Client: The target is a polymerase nucleotidyl transferase domain-containing protein from candidate division MSBL1.

Target sequence: MDVKEVTKRLIKALKKAQVPYALTGGIAVNFYGFPRATHDVDVIVSLPKEKIHQPTSTLKEKNFEIIESEIEFVVEKGDRFTAQLNAYRVDFWLAKTGDQENVLERSQTQKILELQTKIITPEDLIVSKLRSGRGRDHEDMLGILIRQKEKLQEEYLTQRATALKLRGKLKELMREARKIEKEK

Starting binder: DKEKLFKKFLKLLKEYLKSKGYEVDIKEFIVNGLKYYVVKFSKDGNSLELYVAKYKNRIVYNLSDSSGKFLAEGTVKIEDFKEVLKEIKKVLEQ

Predicted structure:
Amino acid sequence: MDVKEVTKRLIKALKKAQVPYALTGGIAVNFYGFPRATHDVDVIVSLPKEKIHQPTSTLKEKNFEIIESEIEFVVEKGDRFTAQLNAYRVDFWLAKTGDQENVLERSQTQKILELQTKIITPEDLIVSKLRSGRGRDHEDMLGILIRQKEKLQEEYLTQRATALKLRGKLKELMREARKIEKEK
Amino acid sequence: DKEKLFKKFLKLLKEYLKSKGYEVDIKEFIVNGLKYYVVKFSKDGNSLELYVAKYKNRIVYNLSDSSGKFLAEGTVKIEDFKEVLKEIKKVLEQ
């Protein structure tokens, strides 16, 4: 079993349960930017309290280790829960705010792992990493900026970064990406 | 002839790792129009992964351990591929 099989099972379960979702994190980085190791699967979901039973049941049918009472608590009081499949962790990030639901609405359908799969936009992935600013987020964002250059909605990116008071960091990253592109 | 230099880099890397007793597995992938290689190598119960791609005239690389911790990463001109080998050797020889 590898992360690709875990991801395929996850997507099939979410589709069967009709859960709005989008892949994010390392899998999205590897799709839009420069590939690097990713050991977890990250997914954004919209999951109202009254609709948790069917997704939980479907995930268990796919052999995910998950505790429904913990999900009920997190849906009310938290921002993420996890499921386990063998050595792999799946992090479910709950879309609770208007901005987070907008990320799901903006998500794109792509053919990933032979499945029609919802994935976060490259712009929203960059915004997510600007907000967190952890670990290798700088390198992840740089790779996305380099590879997606002309396809990116720069006005949207600038608007979102300004709202986070991170416009300066975004501008420096964009400048760095353009410099690398020109050294060709 | 940047492709030949990149292939030389992969060959020298594999030879180095084997000379140090690592079991080496190299797989090629294409994702969203980018071809890259995952070099998995292990010795004495320890394993590491090197993700490496040729992008335009550069080598882009990322070395991580089995826990997912990034040990080395960078972007260098293909002509300078020996710098990537040097960085990897430095990490492995501490």

Consultant: All the structures and binding effects we discuss are computed predictions, not measurements.

Client: The first mutant combines G33F, L34F, S64D and D65S. How does it fare?

Consultant: It ranks lower than the starting design. The binder's new loop phenylalanine at 33 finds no lasting partner, and the one at 34 only repeats leucine's contacts. D64 gains a salt bridge to target R136 and S65 a backbone hydrogen bond to target H39, but binder F70 leaves target R36. No single mutation can be blamed.

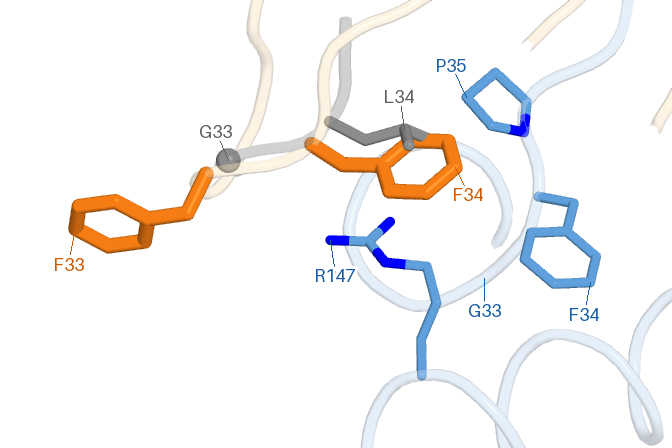
L34F and G33F near target F34, P35 and R147, with old side chains gray, new ones orange and target residues blue. In every panel, a dashed line is a polar contact in that particular model; a bond that most other predictions lack is treated as absent in the text.

Client: What about V31N, N32F, L34Y and Y36F, around the binder's first two strands?

Consultant: This is expected to be a much weaker binder. Phenylalanine at 32 still touches target F31 but cannot make asparagine's hydrogen bond to its backbone. Binder N31 gives up valine's packing against that residue for polar contacts, while positions 34 and 36 keep their partners. A poorer fit around target F31 is a plausible cause.

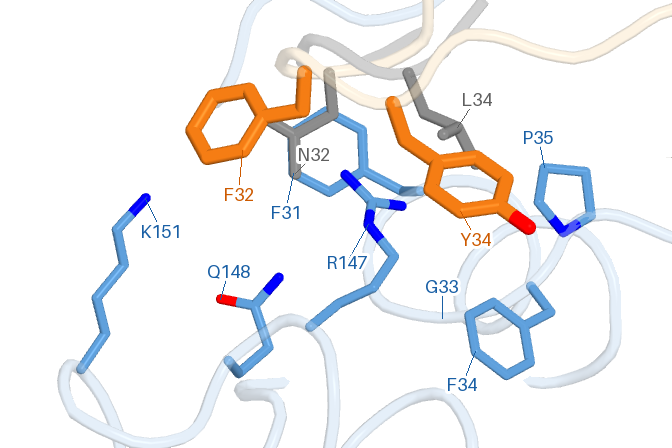
L34Y and N32F beside target F31, F34, P35 and R147.

Client: And T75I, on the fifth strand?

Consultant: That is predicted to be beneficial. Threonine has no lasting contact, whereas isoleucine nestles against target F34 and I180, a hydrophobic patch that probably suits its larger, nonpolar side chain. Binder R58 also gains hydrogen bonds to the backbone of target I180 and E183. This mutant becomes the working design.

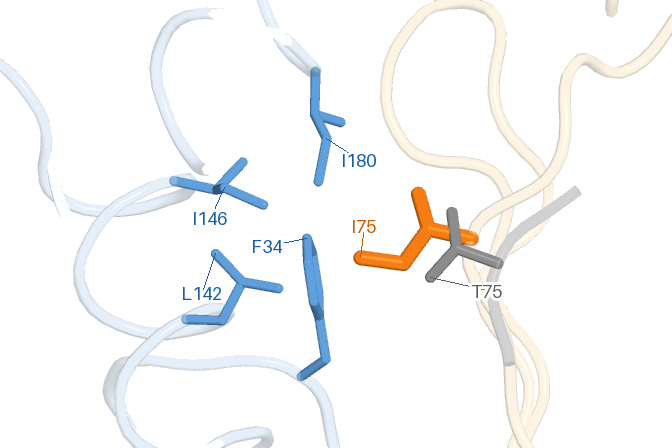
T75I among target F34, L142, I146 and I180.

Client: What does G68Y do in the binder's loop?

Consultant: It is predicted to be neutral. Glycine only grazes target H39, while tyrosine lies along A37, T38 and H39 and hydrogen bonds to the histidine. The added contact brings no clear gain, so G68 stays.

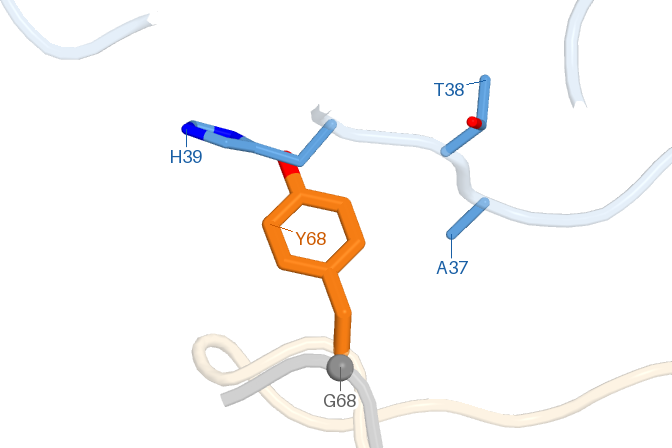
G68Y beside target A37, T38 and H39.

Client: How about R58D, on the fourth strand?

Consultant: The calculation disfavors it. Arginine hydrogen bonds to the backbone of target I180 and E183 and pairs with E183's charge. The short aspartate replaces all that with a salt bridge to target K184. The target's acidic tail, with its exposed backbone carbonyls, seems to prefer a long, positive donor, and R58 is kept.

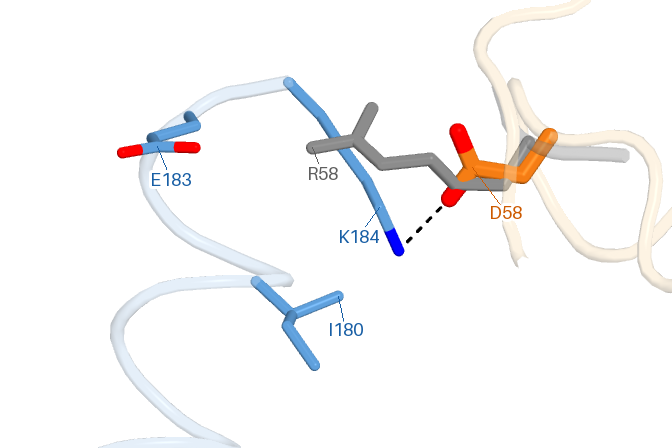
R58D near target I180, E183 and K184.

Client: What happens with Y37N?

Consultant: The ranking is essentially unchanged. Neither residue at this second-strand position holds a contact with the target, which probably explains it. The mutation is not carried forward.

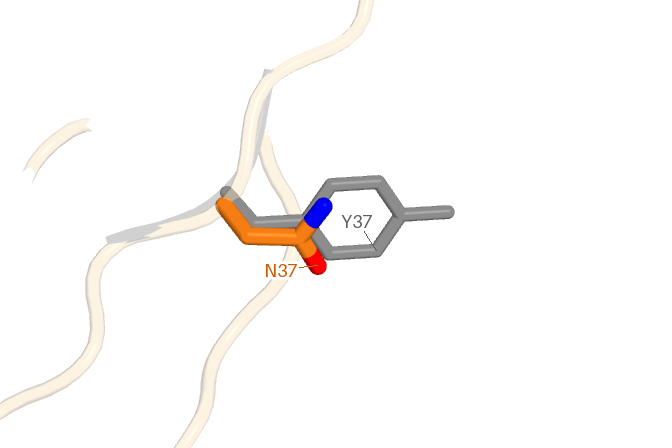
Y37N, with no target residue close enough to be drawn.

Client: And K56N, in a binder loop?

Consultant: It is computed to be neutral. Lysine forms a salt bridge with target E181 but also sits near the like-charged K149, which asparagine merely brushes. Lost attraction and relieved repulsion may cancel. Binder R58 also loses its salt bridge to target E183, so that pairing looks dispensable. K56 remains.

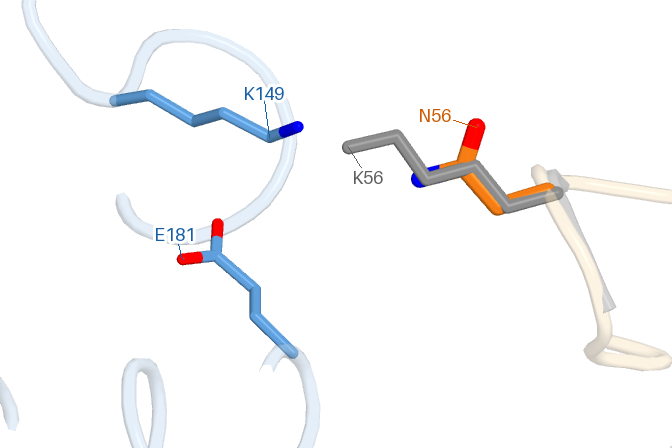
K56N near target K149 and E181.

Client: What about its neighbor, N57Y?

Consultant: The mutant ranks level with the working design and is set aside. Asparagine only skims target E183 and K184, and tyrosine settles on nothing, so little is lost or gained.

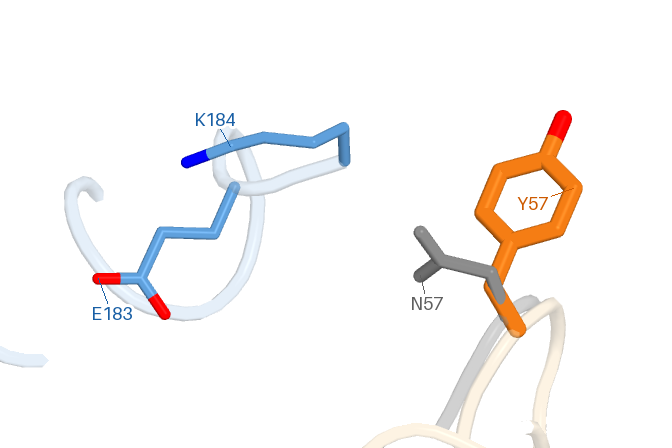
N57Y near target E183 and K184.

Client: How do N32V, L34M, R58I and K77Q do together?

Consultant: They are computed to be unfavorable. Valine at 32 forfeits the hydrogen bond to target F31's backbone. Isoleucine at 58 trades arginine's polar bonds for nonpolar contact with target F34 and I180. Methionine at 34 adds contact with target F34, and glutamine at 77 bonds to the backbone of target I180 instead of K184. The losses at 32 and 58 echo earlier mutants, though neither is isolated here.

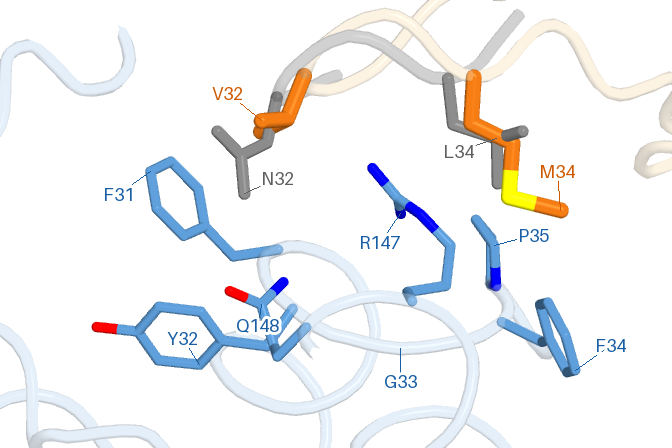
L34M and N32V beside target F31, F34, P35 and R147.

Client: What does the loop mutation F70L do?

Consultant: Its predicted effect is neutral. Phenylalanine rests against target R36 and R136, and leucine keeps only R136. Binder N62 gains a hydrogen bond to target P35's backbone, while binder E73 loses its salt bridge to R136 and I75 slips off target F34. The aromatic ring appears optional, though F70 stays.

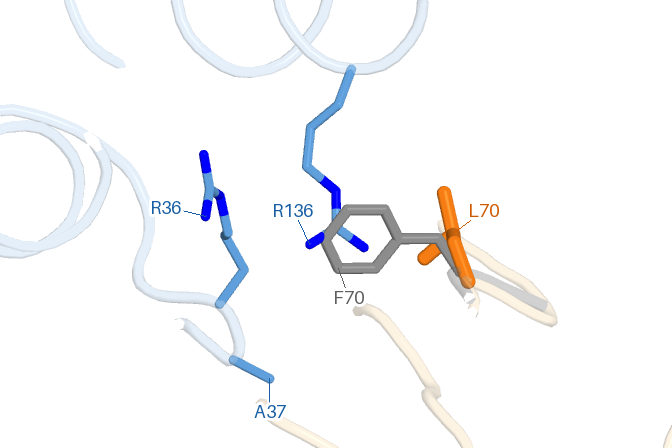
F70L near target R36, A37 and R136.

Client: And L34Y by itself?

Consultant: The calculation shows no preference, so leucine stays. Tyrosine keeps the contacts with target P35 and R147 and adds target F34. This second-strand site evidently has room for a ring, which suggests the earlier large drop involving L34Y came from its companions or their combination.

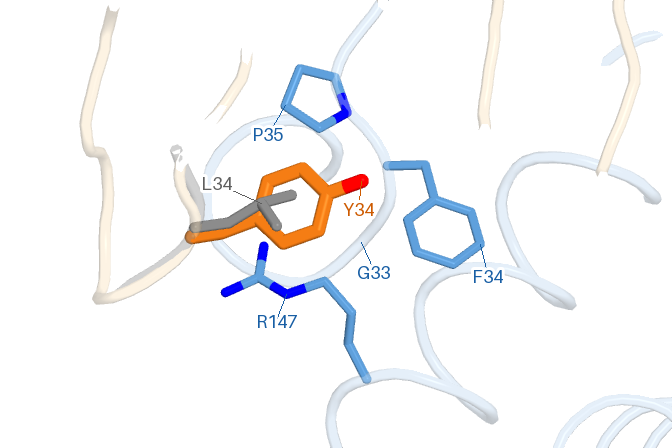
L34Y against target F34, P35 and R147.

Client: What about L34V with R58W, V60M and N62K, the latter three on the fourth strand?

Consultant: That mutant ranks far lower. Tryptophan at 58 lies against target I180 and E183 without arginine's polar bonds. Lysine at 62 pairs with target D140 but brings positive charge close to R36. Positions 34 and 60 retain nonpolar contacts, while binder V31 loses target F31 and binder E73 its salt bridge. Replacing R58 probably contributes, but the causes are entangled.

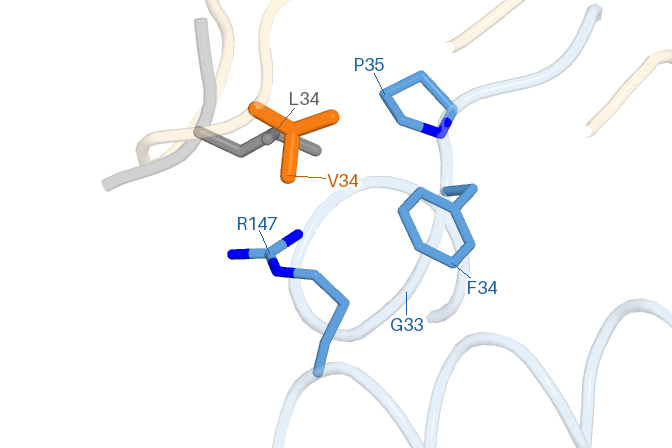
L34V beside target F34, P35 and R147.

Client: How does the set V31E, Y55F, N62E and K77H compare?

Consultant: It is disfavored by the calculation. Without its hydroxyl, third-strand residue 55 keeps its packing but loses a hydrogen bond to target I146's backbone. Glutamate at 31 puts a charge against the hydrophobic target F31, and histidine at 77 shifts from target E183 toward K184. Binder E62 gains a salt bridge to target R136, but binder K56 loses its own to E181. Any of these could matter.

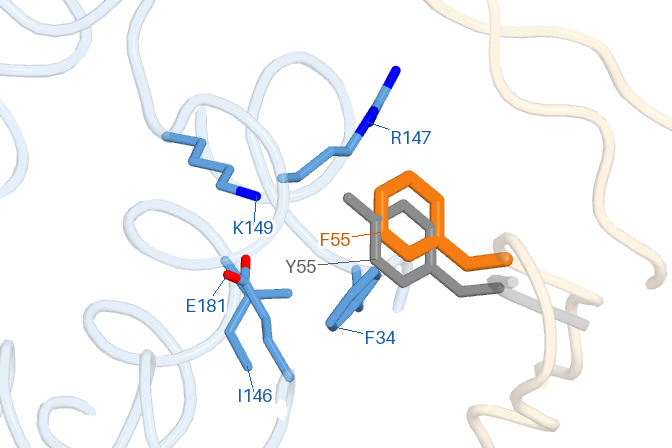
Y55F among target F34, I146, R147 and E181.

Client: And E49D, on the third strand?

Consultant: It ranks about the same and is not kept. Glutamate scarcely reaches target A37, and the shorter aspartate falls out of contact, apparently at no cost.

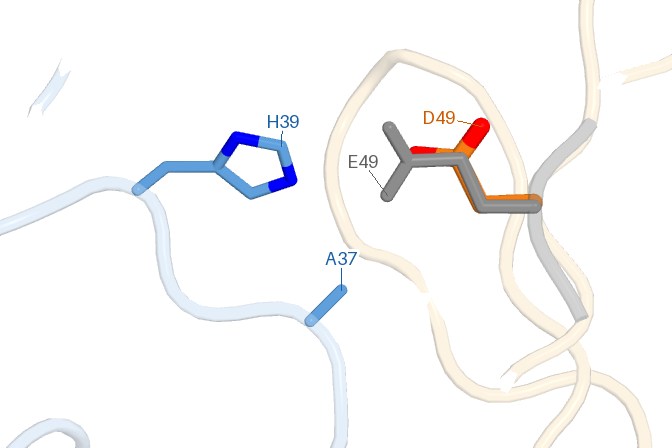
E49D near target A37 and H39.

Client: What comes of F29N, V60A, G68Y and E73R?

Consultant: This is expected to be a stronger binder, and it becomes the working design. On the fifth strand, glutamate at 73 pairs with target R136 but sits near the like-charged E139. Arginine instead forms a salt bridge with target D140 and hydrogen bonds to R136's backbone, despite approaching R36. Binder Y68 lies along target A37 to H39 and now also makes a backbone hydrogen bond with R136. Alanine at 60 still touches target F34, binder N29 only grazes target K4, and I75 loses target I180.

The charge reversal is an appealing explanation but is never tried alone. G68Y was neutral by itself, so the gain appears to need at least one of the others.

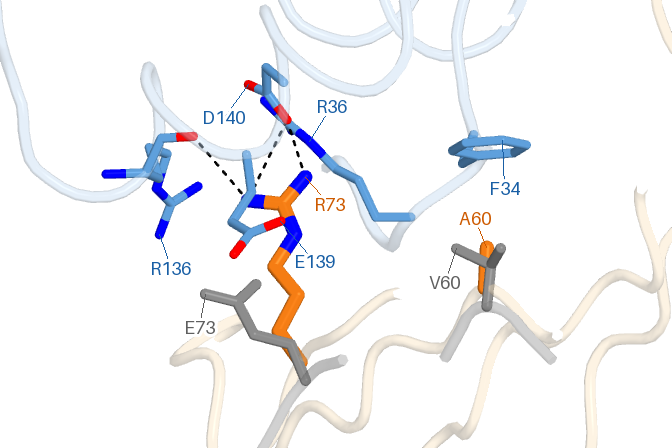
E73R and V60A with target F34, R36, R136, E139 and D140.

Client: What about N32R, L34Q, F70M and I75V?

Consultant: The combination is predicted to be strongly deleterious. Arginine at 32 loses the hydrogen bonds to target F31 and R147 and approaches the positive K151. Polar glutamine at 34 keeps R147 but abandons target F34 and P35. Methionine at 70 loses target R36, while valine at 75 still reaches target F34. I suspect 32 and 34 most, since a similar loss at 70 was tolerated before.

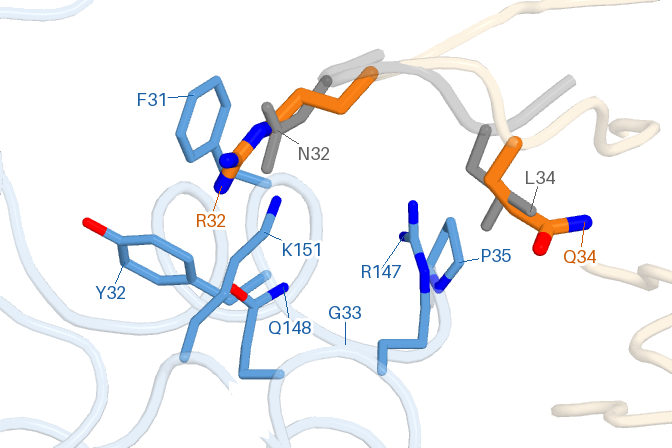
N32R and L34Q near target F31, P35, R147 and K151.

Client: And K77Q alone?

Consultant: It is computed to be neutral, so lysine stays. At this fifth-strand position, lysine lies against target E183 and K184 and bonds to K184's backbone, whereas glutamine bonds to E183's. The positive charge seems unnecessary here.

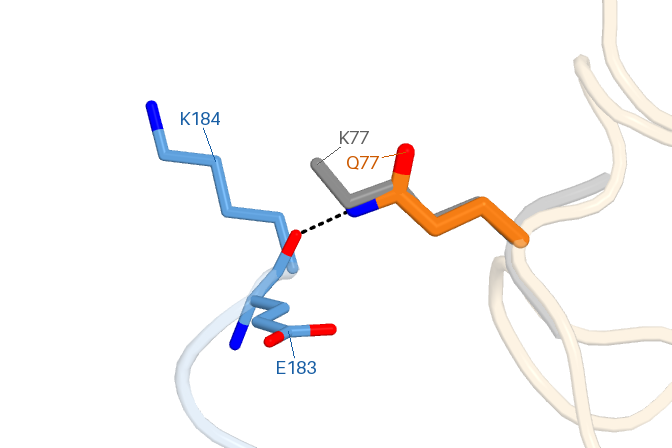
K77Q beside target E183 and K184.

Client: Which design comes out best overall?

Consultant: The one carrying T75I, F29N, V60A, G68Y and E73R. It ranks far higher than the start, and its interface is predicted with confidence.

Final binder: DKEKLFKKFLKLLKEYLKSKGYEVDIKENIVNGLKYYVVKFSKDGNSLELYVAKYKNRIAYNLSDSSYKFLARGIVKIEDFKEVLKEIKKVLEQ

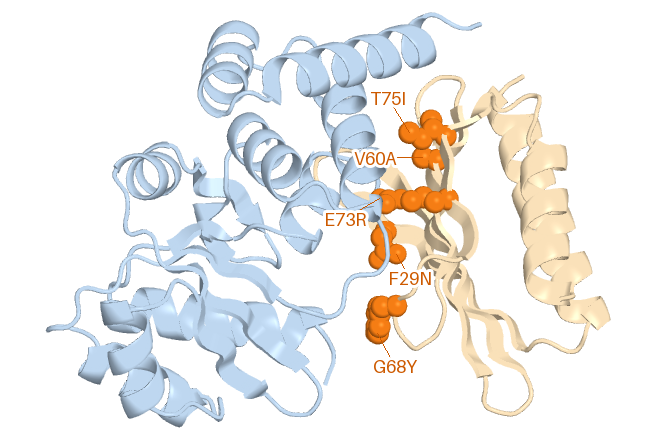
The final complex, with the target pale blue, the binder pale orange and side chains that differ from the start as orange spheres.

Client: So what does this target want from a binder?

Consultant: The predictions favor hydrophobic cover over the target's F34 and P35 and its nearby helices, supplied by binder L34, Y36, Y51, Y55, A60 and I75. Isoleucine in place of threonine at 75 is the one gain traced to a single mutation, and position 34 accepts leucine or tyrosine.

Around that patch, they favor polar side chains that reach the target's backbone: R58 at target I180 and E183, and probably N32 at target F31, with nonpolar V31 alongside. Every mutant replacing R58 or N32 ranks lower, though only R58D does so alone. R73 facing target E139 and D140 is favored as part of a group that includes Y68, while binder positions 37, 49, 56, 57, 70 and 77 each tolerate a substitution.

The calculations argue against an acid at 58 and, less certainly, against a polar residue at 34, a charge at 31, 32 or 62, or removing the hydroxyl at 55. They favor keeping the hydrophobic patch and its backbone hydrogen bonds intact over trading them for new salt bridges.